Designing an antibody against a bacterial lysozyme inhibitor domain

The target is a C-type lysozyme inhibitor domain-containing protein from Alphaproteobacteria, or possibly one domain of it.

Target sequence: MNHRQAAIFAVVLVAGTLAGRSQASAQSTFRNYRCADGTQFIVGFFQYDSRAHLQLDGKAVTLLKRLTVSGSRYSGGGVTLRITKAGLATLKHATRPATACELA

Starting antibody Fv: VH: QVQLVQSGAEVKKPGSSVKVSCKASGYTTNQAANSWVRQAPGQGLEYLGIIFSIFGVTNYNEKFKGRVTITADKSTSTAYMELSSLRSEDTAVYYCARSDVAVGGVVTPFDVWGQGTMVTVSS VL: DVVMTQSPLSLPVTLGQPASISCRSSQSLVDSDGNTYLYWFQQRPGQSPRRLIYEVSKRDSGVPDRFSGSGSGTDFTLKISRVEAEDVGVYYCMQTIHDLQTFGQGTKLEIK

A model of the two together, with the target as the first chain:
Amino acid sequence: MNHRQAAIFAVVLVAGTLAGRSQASAQSTFRNYRCADGTQFIVGFFQYDSRAHLQLDGKAVTLLKRLTVSGSRYSGGGVTLRITKAGLATLKHATRPATACELA
Amino acid sequence: QVQLVQSGAEVKKPGSSVKVSCKASGYTTNQAANSWVRQAPGQGLEYLGIIFSIFGVTNYNEKFKGRVTITADKSTSTAYMELSSLRSEDTAVYYCARSDVAVGGVVTPFDVWGQGTMVTVSS
Amino acid sequence: DVVMTQSPLSLPVTLGQPASISCRSSQSLVDSDGNTYLYWFQQRPGQSPRRLIYEVSKRDSGVPDRFSGSGSGTDFTLKISRVEAEDVGVYYCMQTIHDLQTFGQGTKLEIK
């Protein structure tokens, strides 16, 4: 398996465009999500930074990019965020069950 | 409408530091970013760095790494740029600028600019 | 670093005539999303810069339609179809796709 190690992404709304072995995004973008359990959060993706930065419950949380077979997966600080290529998300934080989230 | 109002002109000696403020008034969003750009007399625009205050994320021009610090105070809607170890070559007008971010969209840079702050470094 | 090179650096123009400013980047400005992140700014004498064009060819609100941007990849052009007295100033191209935002050197437009 001789895949490229990374792809540079401008993370744009809709579909997680990040490849499984990706470089930091070349363009910053922000998304608002509203979740079924009532949680709302803002996620930001920044130029040359493969991490996802969340504003969740008034706190900044930085998530590391993780390997996945489809879409994007990020985790850190007890938080896991999955984003499908269609832009739908699943958030797991603290001791709460995973919750489905839509772009707000 | 959004306005960015910067602190007044400063005269500094070599080796000192300067801290310029940039206060946003009017409608702003938490997704807005504050950038800093400078312009030496008769010269072009030079980017210094950016802060996204809601995430605590900064990015600096490598030329100024170690000398520039950009901070923000969300409670007062004010961003700050501090430049240390001043030299005569740092004499310039310092601008703050906002980058607008649409929900679910890309960052569109430098859509609103402050009036500029003249910093003169002389012995 | 991405180097942005403008030409000409000085552009004297007769009122009512067209003007054309070239900007070349040392690297492609096309991102993985297929978009191109090239911007144009105007700085009138004694004023702060003002954004004119975003993403190569999109005019900001309030920018007259005599201003147009074009180009792709590494070569970009700002055109003014009929120069007016209020167009006097310095024009900058800028990129945001690589390590840091960088400006071209500026093109000073003057009425001759």
């Amino acid at each position: 398996m001789n895949h490229r190690q990374a792809a540079i992404f401008a993370v744009v709304l809709v579909a997680g465009t990040l490849a499984g072995r990706s470089q930091a995004s070349a363009q910053s973008t922000f998304r608002n999500y509203r979740c079924a359990d009532g949680t709302q959060f803002i996620v930001g993706f920044f130029q040359y930074d493969s991490r996802a930065h969340l504003q969740l419950d008034g706190k900044a949380v930085t998530l590391l990019k993780r390997l996945t077979v489809s879409g994007s997966r990020y985790s850190g600080g007890g938080v896991t965020l999955r984003i499908t290529k269609a832009g739908l998300a699943t958030l797991k934080h603290a001791t709460r069950p995973a919750t489905a989230c839509e772009l707000a | 409408q959004v306005q960015l109002v910067q602190s007044g002109a400063e005269v500094k000696k070599p080796g000192s530091s300067v801290k310029v403020s940039c206060k946003a008034s009017g409608y702003t969003t938490n997704q807005a970013a504050n950038s800093w750009v400078r312009q030496a007399p008769g010269q072009g625009l030079e980017y210094l760095g950016i802060i996204f205050s809601i995430f605590g994320v900064t990015n600096y021009n490598e030329k100024f790494k170690g000398r520039v610090t950009i901070t923000a105070d969300k409670s007062t809607s004010t961003a700050y740029m501090e430049l240390s170890s001043l030299r005569s070559e740092d004499t310039a007008v310092y601008y703050c600028a906002r980058s607008d971010v649409a929900v679910g969209g890309v960052v569109t840079p430098f859509d609103v600019w402050g009036q500029g702050t003249m910093v003169t470094v002389s012995s | 670093d991405v180097v942005m090179t403008q030409s000409p650096l000085s552009l004297p123009v007769t009122l009512g005539q067209p003007a054309s400013i070239s900007c070349r980047s040392s690297q492609s400005l096309v991102d993985s999303d297929g978009n191109t992140y090239l911007y144009w700014f105007q700085q009138r004498p004694g004023q702060s810069p003002r954004r004119l064009i975003y993403e190569v060819s999109k005019r900001d609100s309030g920018v007259p339609d005599r201003f147009s941007g074009s180009g792709s990849g590494t070569d970009f052009t700002l055109k003014i179809s009929r120069v007016e007295a209020e167009d006097v100033g310095v024009y900058y191209c800028m990129q945001t796709i690589h390590d840091l935002q960088t400006f071209g050197q500026g093109t000073k437009l003057e009425i001759k």

The site spans target strands that include Ser28, Phe30, Ile42, Phe46 and His53, together with loops at Gln23 to Gln27 and at Gln47 and Tyr48. Antibody residues are marked HC (heavy chain) or LC (light chain), and unmarked residues belong to the target. Numbering is sequential along each chain and follows no antibody scheme.

All structures and rankings here come from computer predictions, not from measurements. Each candidate is compared with the parent sequence, the best design so far, beginning with an antibody that has no reliably predicted placement.

Problem: What happens on changing HC Phe52 to Glu in CDR-H2 and HC Val101 to Leu in CDR-H3?

Solution: The candidate ranks lower and is dropped. One mutation trades an aromatic ring for a charge, and the other enlarges a hydrophobic side chain. Neither antibody docks convincingly, so contacts cannot explain the result.

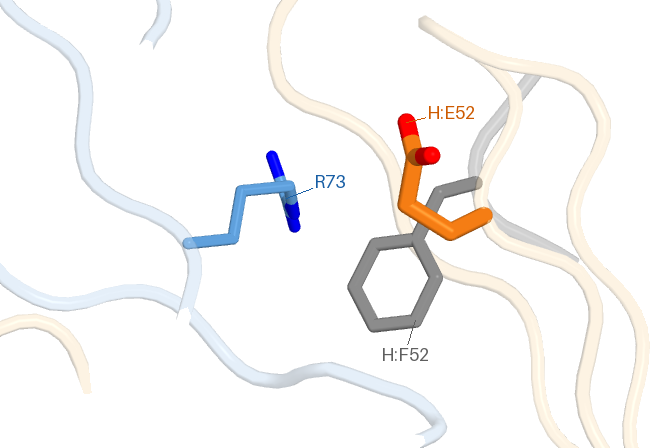
HC Phe52 to Glu near Arg73, with the parent overlaid on the new pose, the old side chain gray, the new one orange and the target blue. Dashes in these pictures mark polar contacts in a single prediction; the text goes by what most predictions agree on, which may be fewer bonds.

Problem: How does HC Gly56 to Asn in CDR-H2 fare alongside LC Thr96 to Ser in CDR-L3?

Solution: The pair ranks higher and becomes the parent sequence. A credible pose emerges, with HC Asn56 grazing Ala60 and LC Ser96 grazing Gln27. Such light contacts do not reveal which mutation helps.

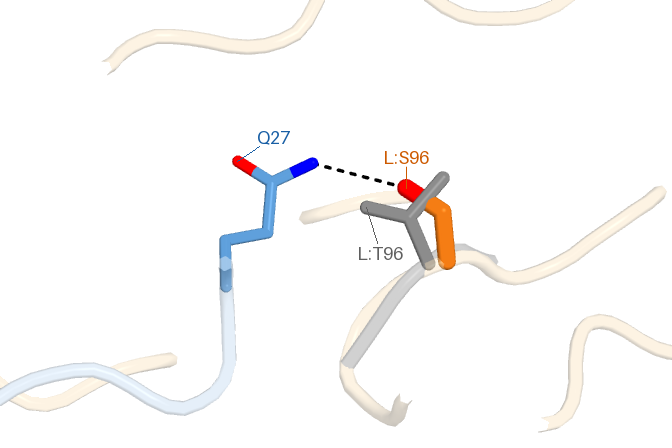
LC Thr96 to Ser beside Gln27.

Problem: What follows from LC His98 to Gly and LC Asp99 to His, both in CDR-L3?

Solution: The rank hardly moves, and neither is kept. Both original residues hydrogen-bond to Gln47. The glycine only brushes Gln47 and Tyr48, while the new histidine rests against Tyr48. New contacts, from HC Gln31 to Phe30 and HC Val107 to Ser28, may offset the lost bonds.

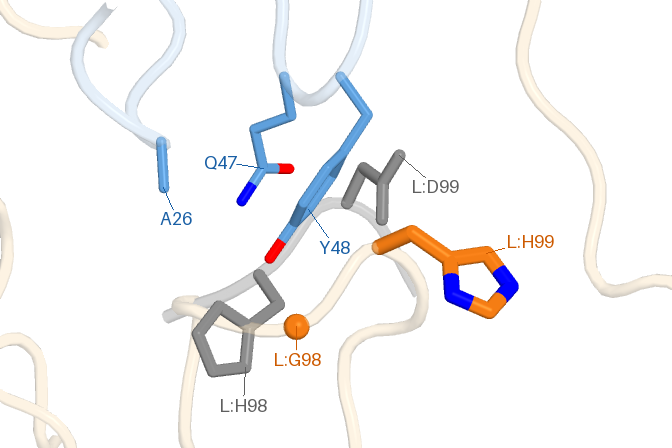
LC His98 to Gly and LC Asp99 to His with Ala26, Gln47 and Tyr48.

Problem: What does adding a hydroxyl, through HC Phe52 to Tyr, do?

Solution: This candidate ranks higher and is carried forward. Both rings lie against Phe30 and Phe46, so tyrosine preserves the aromatic packing. The gain belongs to this mutation, although no new contact accounts for it.

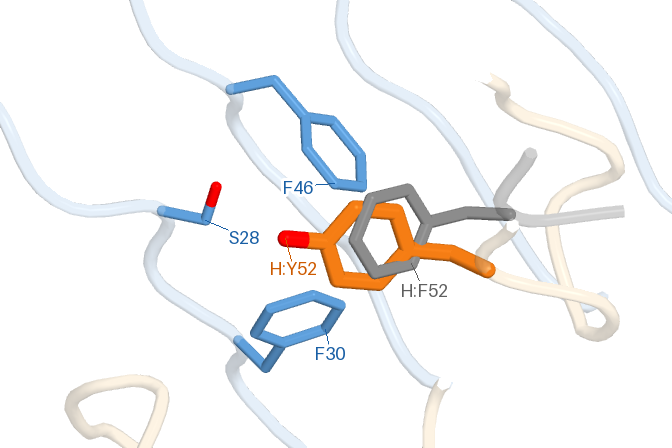
HC Phe52 to Tyr with Ser28, Phe30 and Phe46.

Problem: Where does HC Val101 to Ile with LC His98 to Glu place the design?

Solution: It ranks about level, so the parent sequence stays. Isoleucine meets Phe30 as valine does. Glutamate keeps histidine's hydrogen bond to Gln47 and adds one to Tyr48, which shows that an extra bond need not raise the rank.

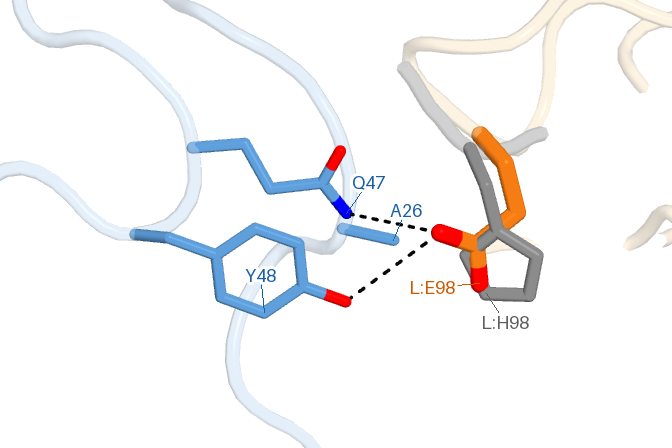
LC His98 to Glu with Ala26, Gln47 and Tyr48.

Problem: What comes of HC Phe55 to Gly in CDR-H2 with LC Tyr37 to Asn in CDR-L1?

Solution: The design ranks far lower and is discarded. In the parent sequence, HC Phe55 nestles among Phe30, Ile42, Val43, Gly44, Phe46, His53 and Leu54, while LC Tyr37 leans on Gln27. Without these rings, no dependable pose remains. Glycine has no side chain to cover that largely hydrophobic patch, which is the likely cause, though the LC mutation may contribute.

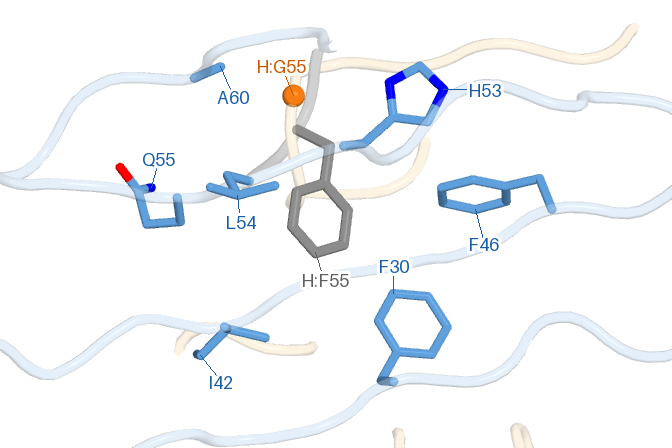
HC Phe55 to Gly, overlaid on the parent's pose, among Phe30, Ile42, Phe46, His53 and Leu54.

Problem: How do HC Gly104 to Met in CDR-H3 and LC Ile97 to Asn in CDR-L3 affect the ranking?

Solution: Together they rank lower and are set aside. Methionine, like glycine, only skims Phe30. Asparagine retains faint contact with Ala26 and Gln27 but loses Gln47. The pose also moves, leaving the cause unclear.

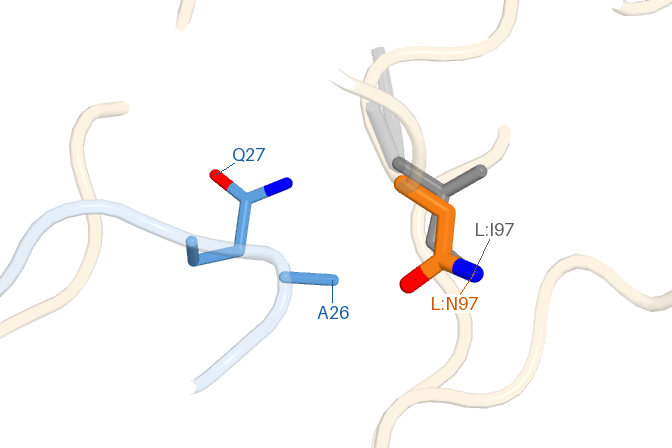
LC Ile97 to Asn beside Ala26 and Gln27.

Problem: What if LC His98 to Glu is paired with HC Val107 to Leu in CDR-H3?

Solution: This combination ranks higher, and both mutations join the parent sequence. Valine's packing against Phe30 gives way to leucine's glancing contact with Ser28 and Phe30, and glutamate bonds to Tyr48 where histidine bonds to Gln47. As the antibody resettles, LC Tyr37 gains a hydrogen bond to Gln27, and the LC Ile97 backbone gains one to Gln47. The benefit may lie in this overall fit.

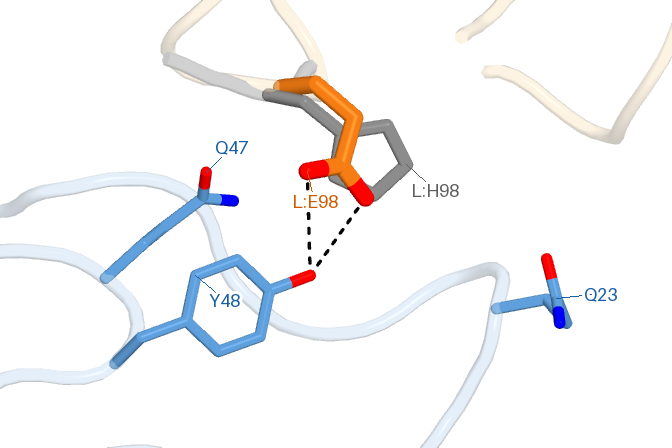
LC His98 to Glu with Gln23, Gln47 and Tyr48, the parent overlaid on the new pose.

Problem: What is the effect of LC Asp31 to Ile in CDR-L1?

Solution: The rank is essentially unchanged, and aspartate stays. Its hydrogen bonds to the backbone of Ala26 and Gln27 give way to a slight touch on Gln27. The pose shifts, and LC Glu98 loses its bond to Tyr48. The contacts do not explain why these losses cost so little.

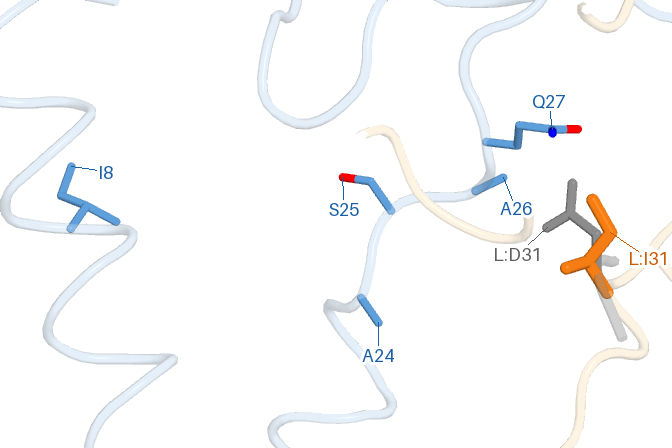
LC Asp31 to Ile near Ala24, Ser25, Ala26 and Gln27.

Problem: What happens when HC Tyr52 to Phe and LC Ser96 to Thr restore two starting residues?

Solution: The candidate ranks far lower and is not kept. Phenylalanine still contacts Phe30 and Phe46, and threonine bonds to Gln27 through its side chain where serine uses its backbone. However, the antibody moves and LC Asp99 loses its bond to Ser28. These small chemical differences may govern how the loops sit, though their separate shares are unknown.

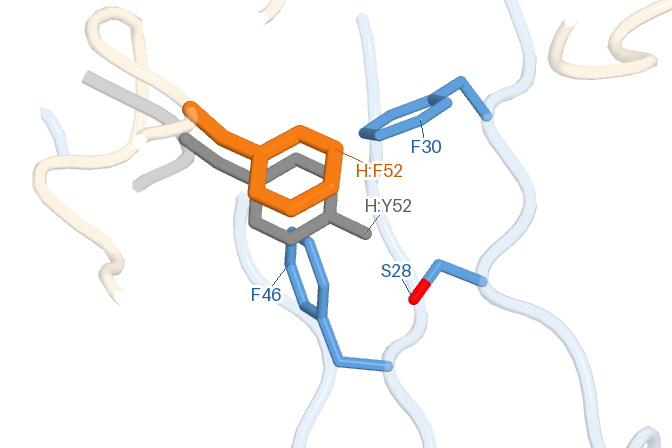
HC Tyr52 to Phe with Ser28, Phe30 and Phe46.

Problem: How does HC Val101 to Ile fare with LC Val56 to Ala in CDR-L2?

Solution: The pair ranks higher, giving a new parent sequence. Isoleucine now reaches Ile42 as well as Phe30, in an adjusted pose that loses the bond from LC Tyr37 to Gln27. LC position 56 has no consistent target contact before or after. Broader hydrophobic packing is a plausible reason, but the same isoleucine brings no gain in its earlier pairing and cannot take sole credit.

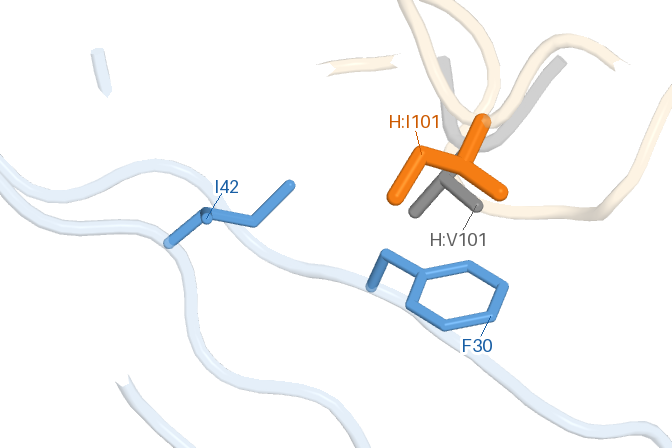
HC Val101 to Ile with Phe30 and Ile42.

Problem: What does shortening an acidic side chain, LC Glu98 to Asp, do?

Solution: The ranking holds roughly steady, and glutamate remains. Its hydrogen bond to Tyr48 is replaced by marginal contact with Gln47 and Tyr48, again suggesting that this bond is dispensable.

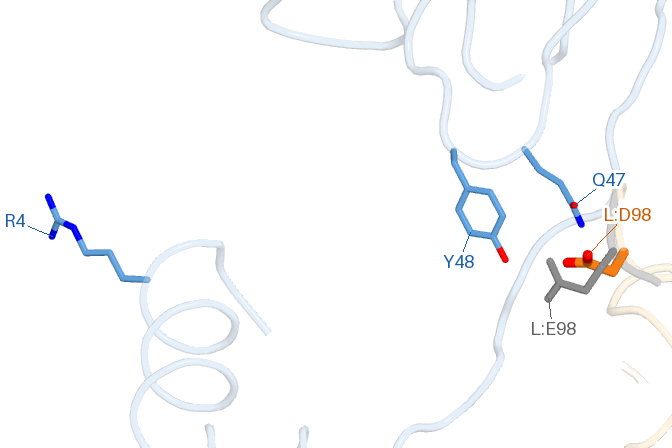
LC Glu98 to Asp with Arg4, Gln47 and Tyr48.

Problem: What results from LC Ser32 to Asp and LC Tyr37 to Phe, both in CDR-L1?

Solution: The result is a near tie, so neither is adopted. Aspartate gives up serine's slight contact with Ala24 and Ser25. Phenylalanine rests on Gln27 as tyrosine does, so the hydroxyl appears unnecessary here.

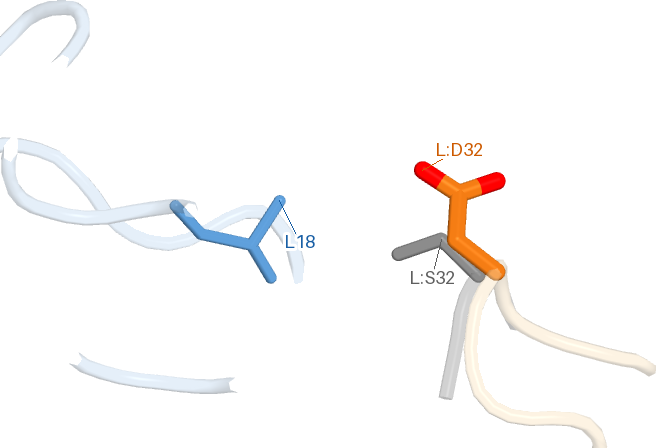
LC Ser32 to Asp with Leu18, the parent overlaid on the new pose.

Problem: How does the design respond to LC Ser28 to Lys in CDR-L1?

Solution: It ranks much the same, and the parent sequence stands. Neither residue engages the target consistently, so the added charge probably has no partner.

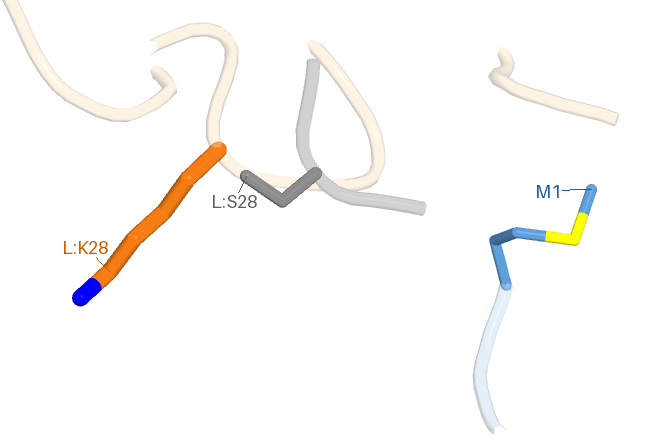
LC Ser28 to Lys with Met1.

Problem: What about combining HC Gly104 to Arg, LC Tyr37 to Phe and LC Asp99 to Ser?

Solution: The candidate ranks higher, and all three are kept. HC position 104 makes no lasting contact either way, and the LC ring moves from Gln27 to Ala26. Serine keeps the backbone bond to Gln47 but loses aspartate's packing there and its bond to Ser28. Meanwhile, Gln27 gains hydrogen bonds from LC Ser96 and the backbones of LC Ile97 and LC Glu98. A better seated CDR-L3 may explain the gain, though no mutation is isolated.

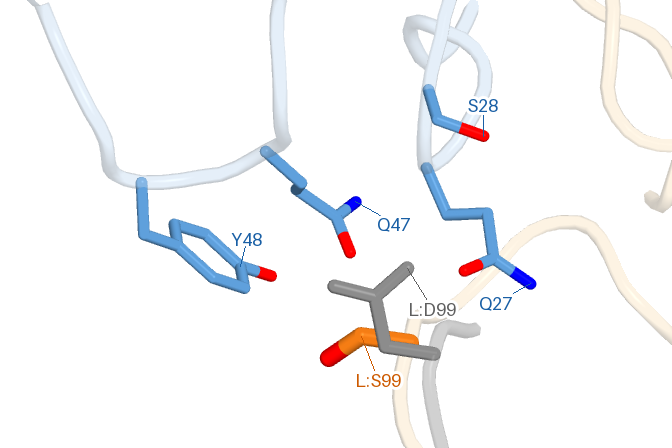
LC Asp99 to Ser with Gln27, Ser28, Gln47 and Tyr48.

This last candidate is the best overall, ranking far higher than the start and having a confidently predicted interface.

Final sequence: VH: QVQLVQSGAEVKKPGSSVKVSCKASGYTTNQAANSWVRQAPGQGLEYLGIIYSIFNVTNYNEKFKGRVTITADKSTSTAYMELSSLRSEDTAVYYCARSDIAVRGVLTPFDVWGQGTMVTVSS VL: DVVMTQSPLSLPVTLGQPASISCRSSQSLVDSDGNTFLYWFQQRPGQSPRRLIYEASKRDSGVPDRFSGSGSGTDFTLKISRVEAEDVGVYYCMQSIESLQTFGQGTKLEIK

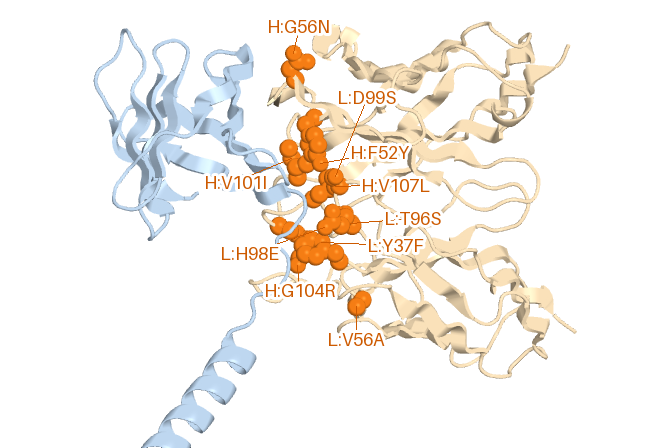
The final complex, with the target pale blue, the antibody pale orange and side chains that differ from the start as orange spheres.

The predictions favor a binder that covers the target's strands with aromatic and aliphatic side chains. HC Phe55 sits at the center of the patch, while HC Tyr52, preferred over phenylalanine, meets Phe30 and Phe46. HC Ile54, HC Val57 and HC Ile101 extend the hydrophobic cover. Around them, HC Gln31 hydrogen-bonds to Asn32, and HC Gly105 pairs backbone to backbone with Phe30.

At the target's loops, the predictions favor hydrogen bonds from LC positions 96 to 99 to Gln27 and Gln47, many made through the backbone. The best design has a small serine at each end of this stretch and a ring at LC position 37 against Ala26. LC positions 28, 31 and 98 tolerate the single mutations tried.

The changes to avoid were all tested in pairs. The costliest are removing the rings at HC 55 and LC 37, and restoring HC Phe52 with LC Thr96. Candidates also rank lower for combining HC Glu52 with HC Leu101, or HC Met104 with LC Asn97.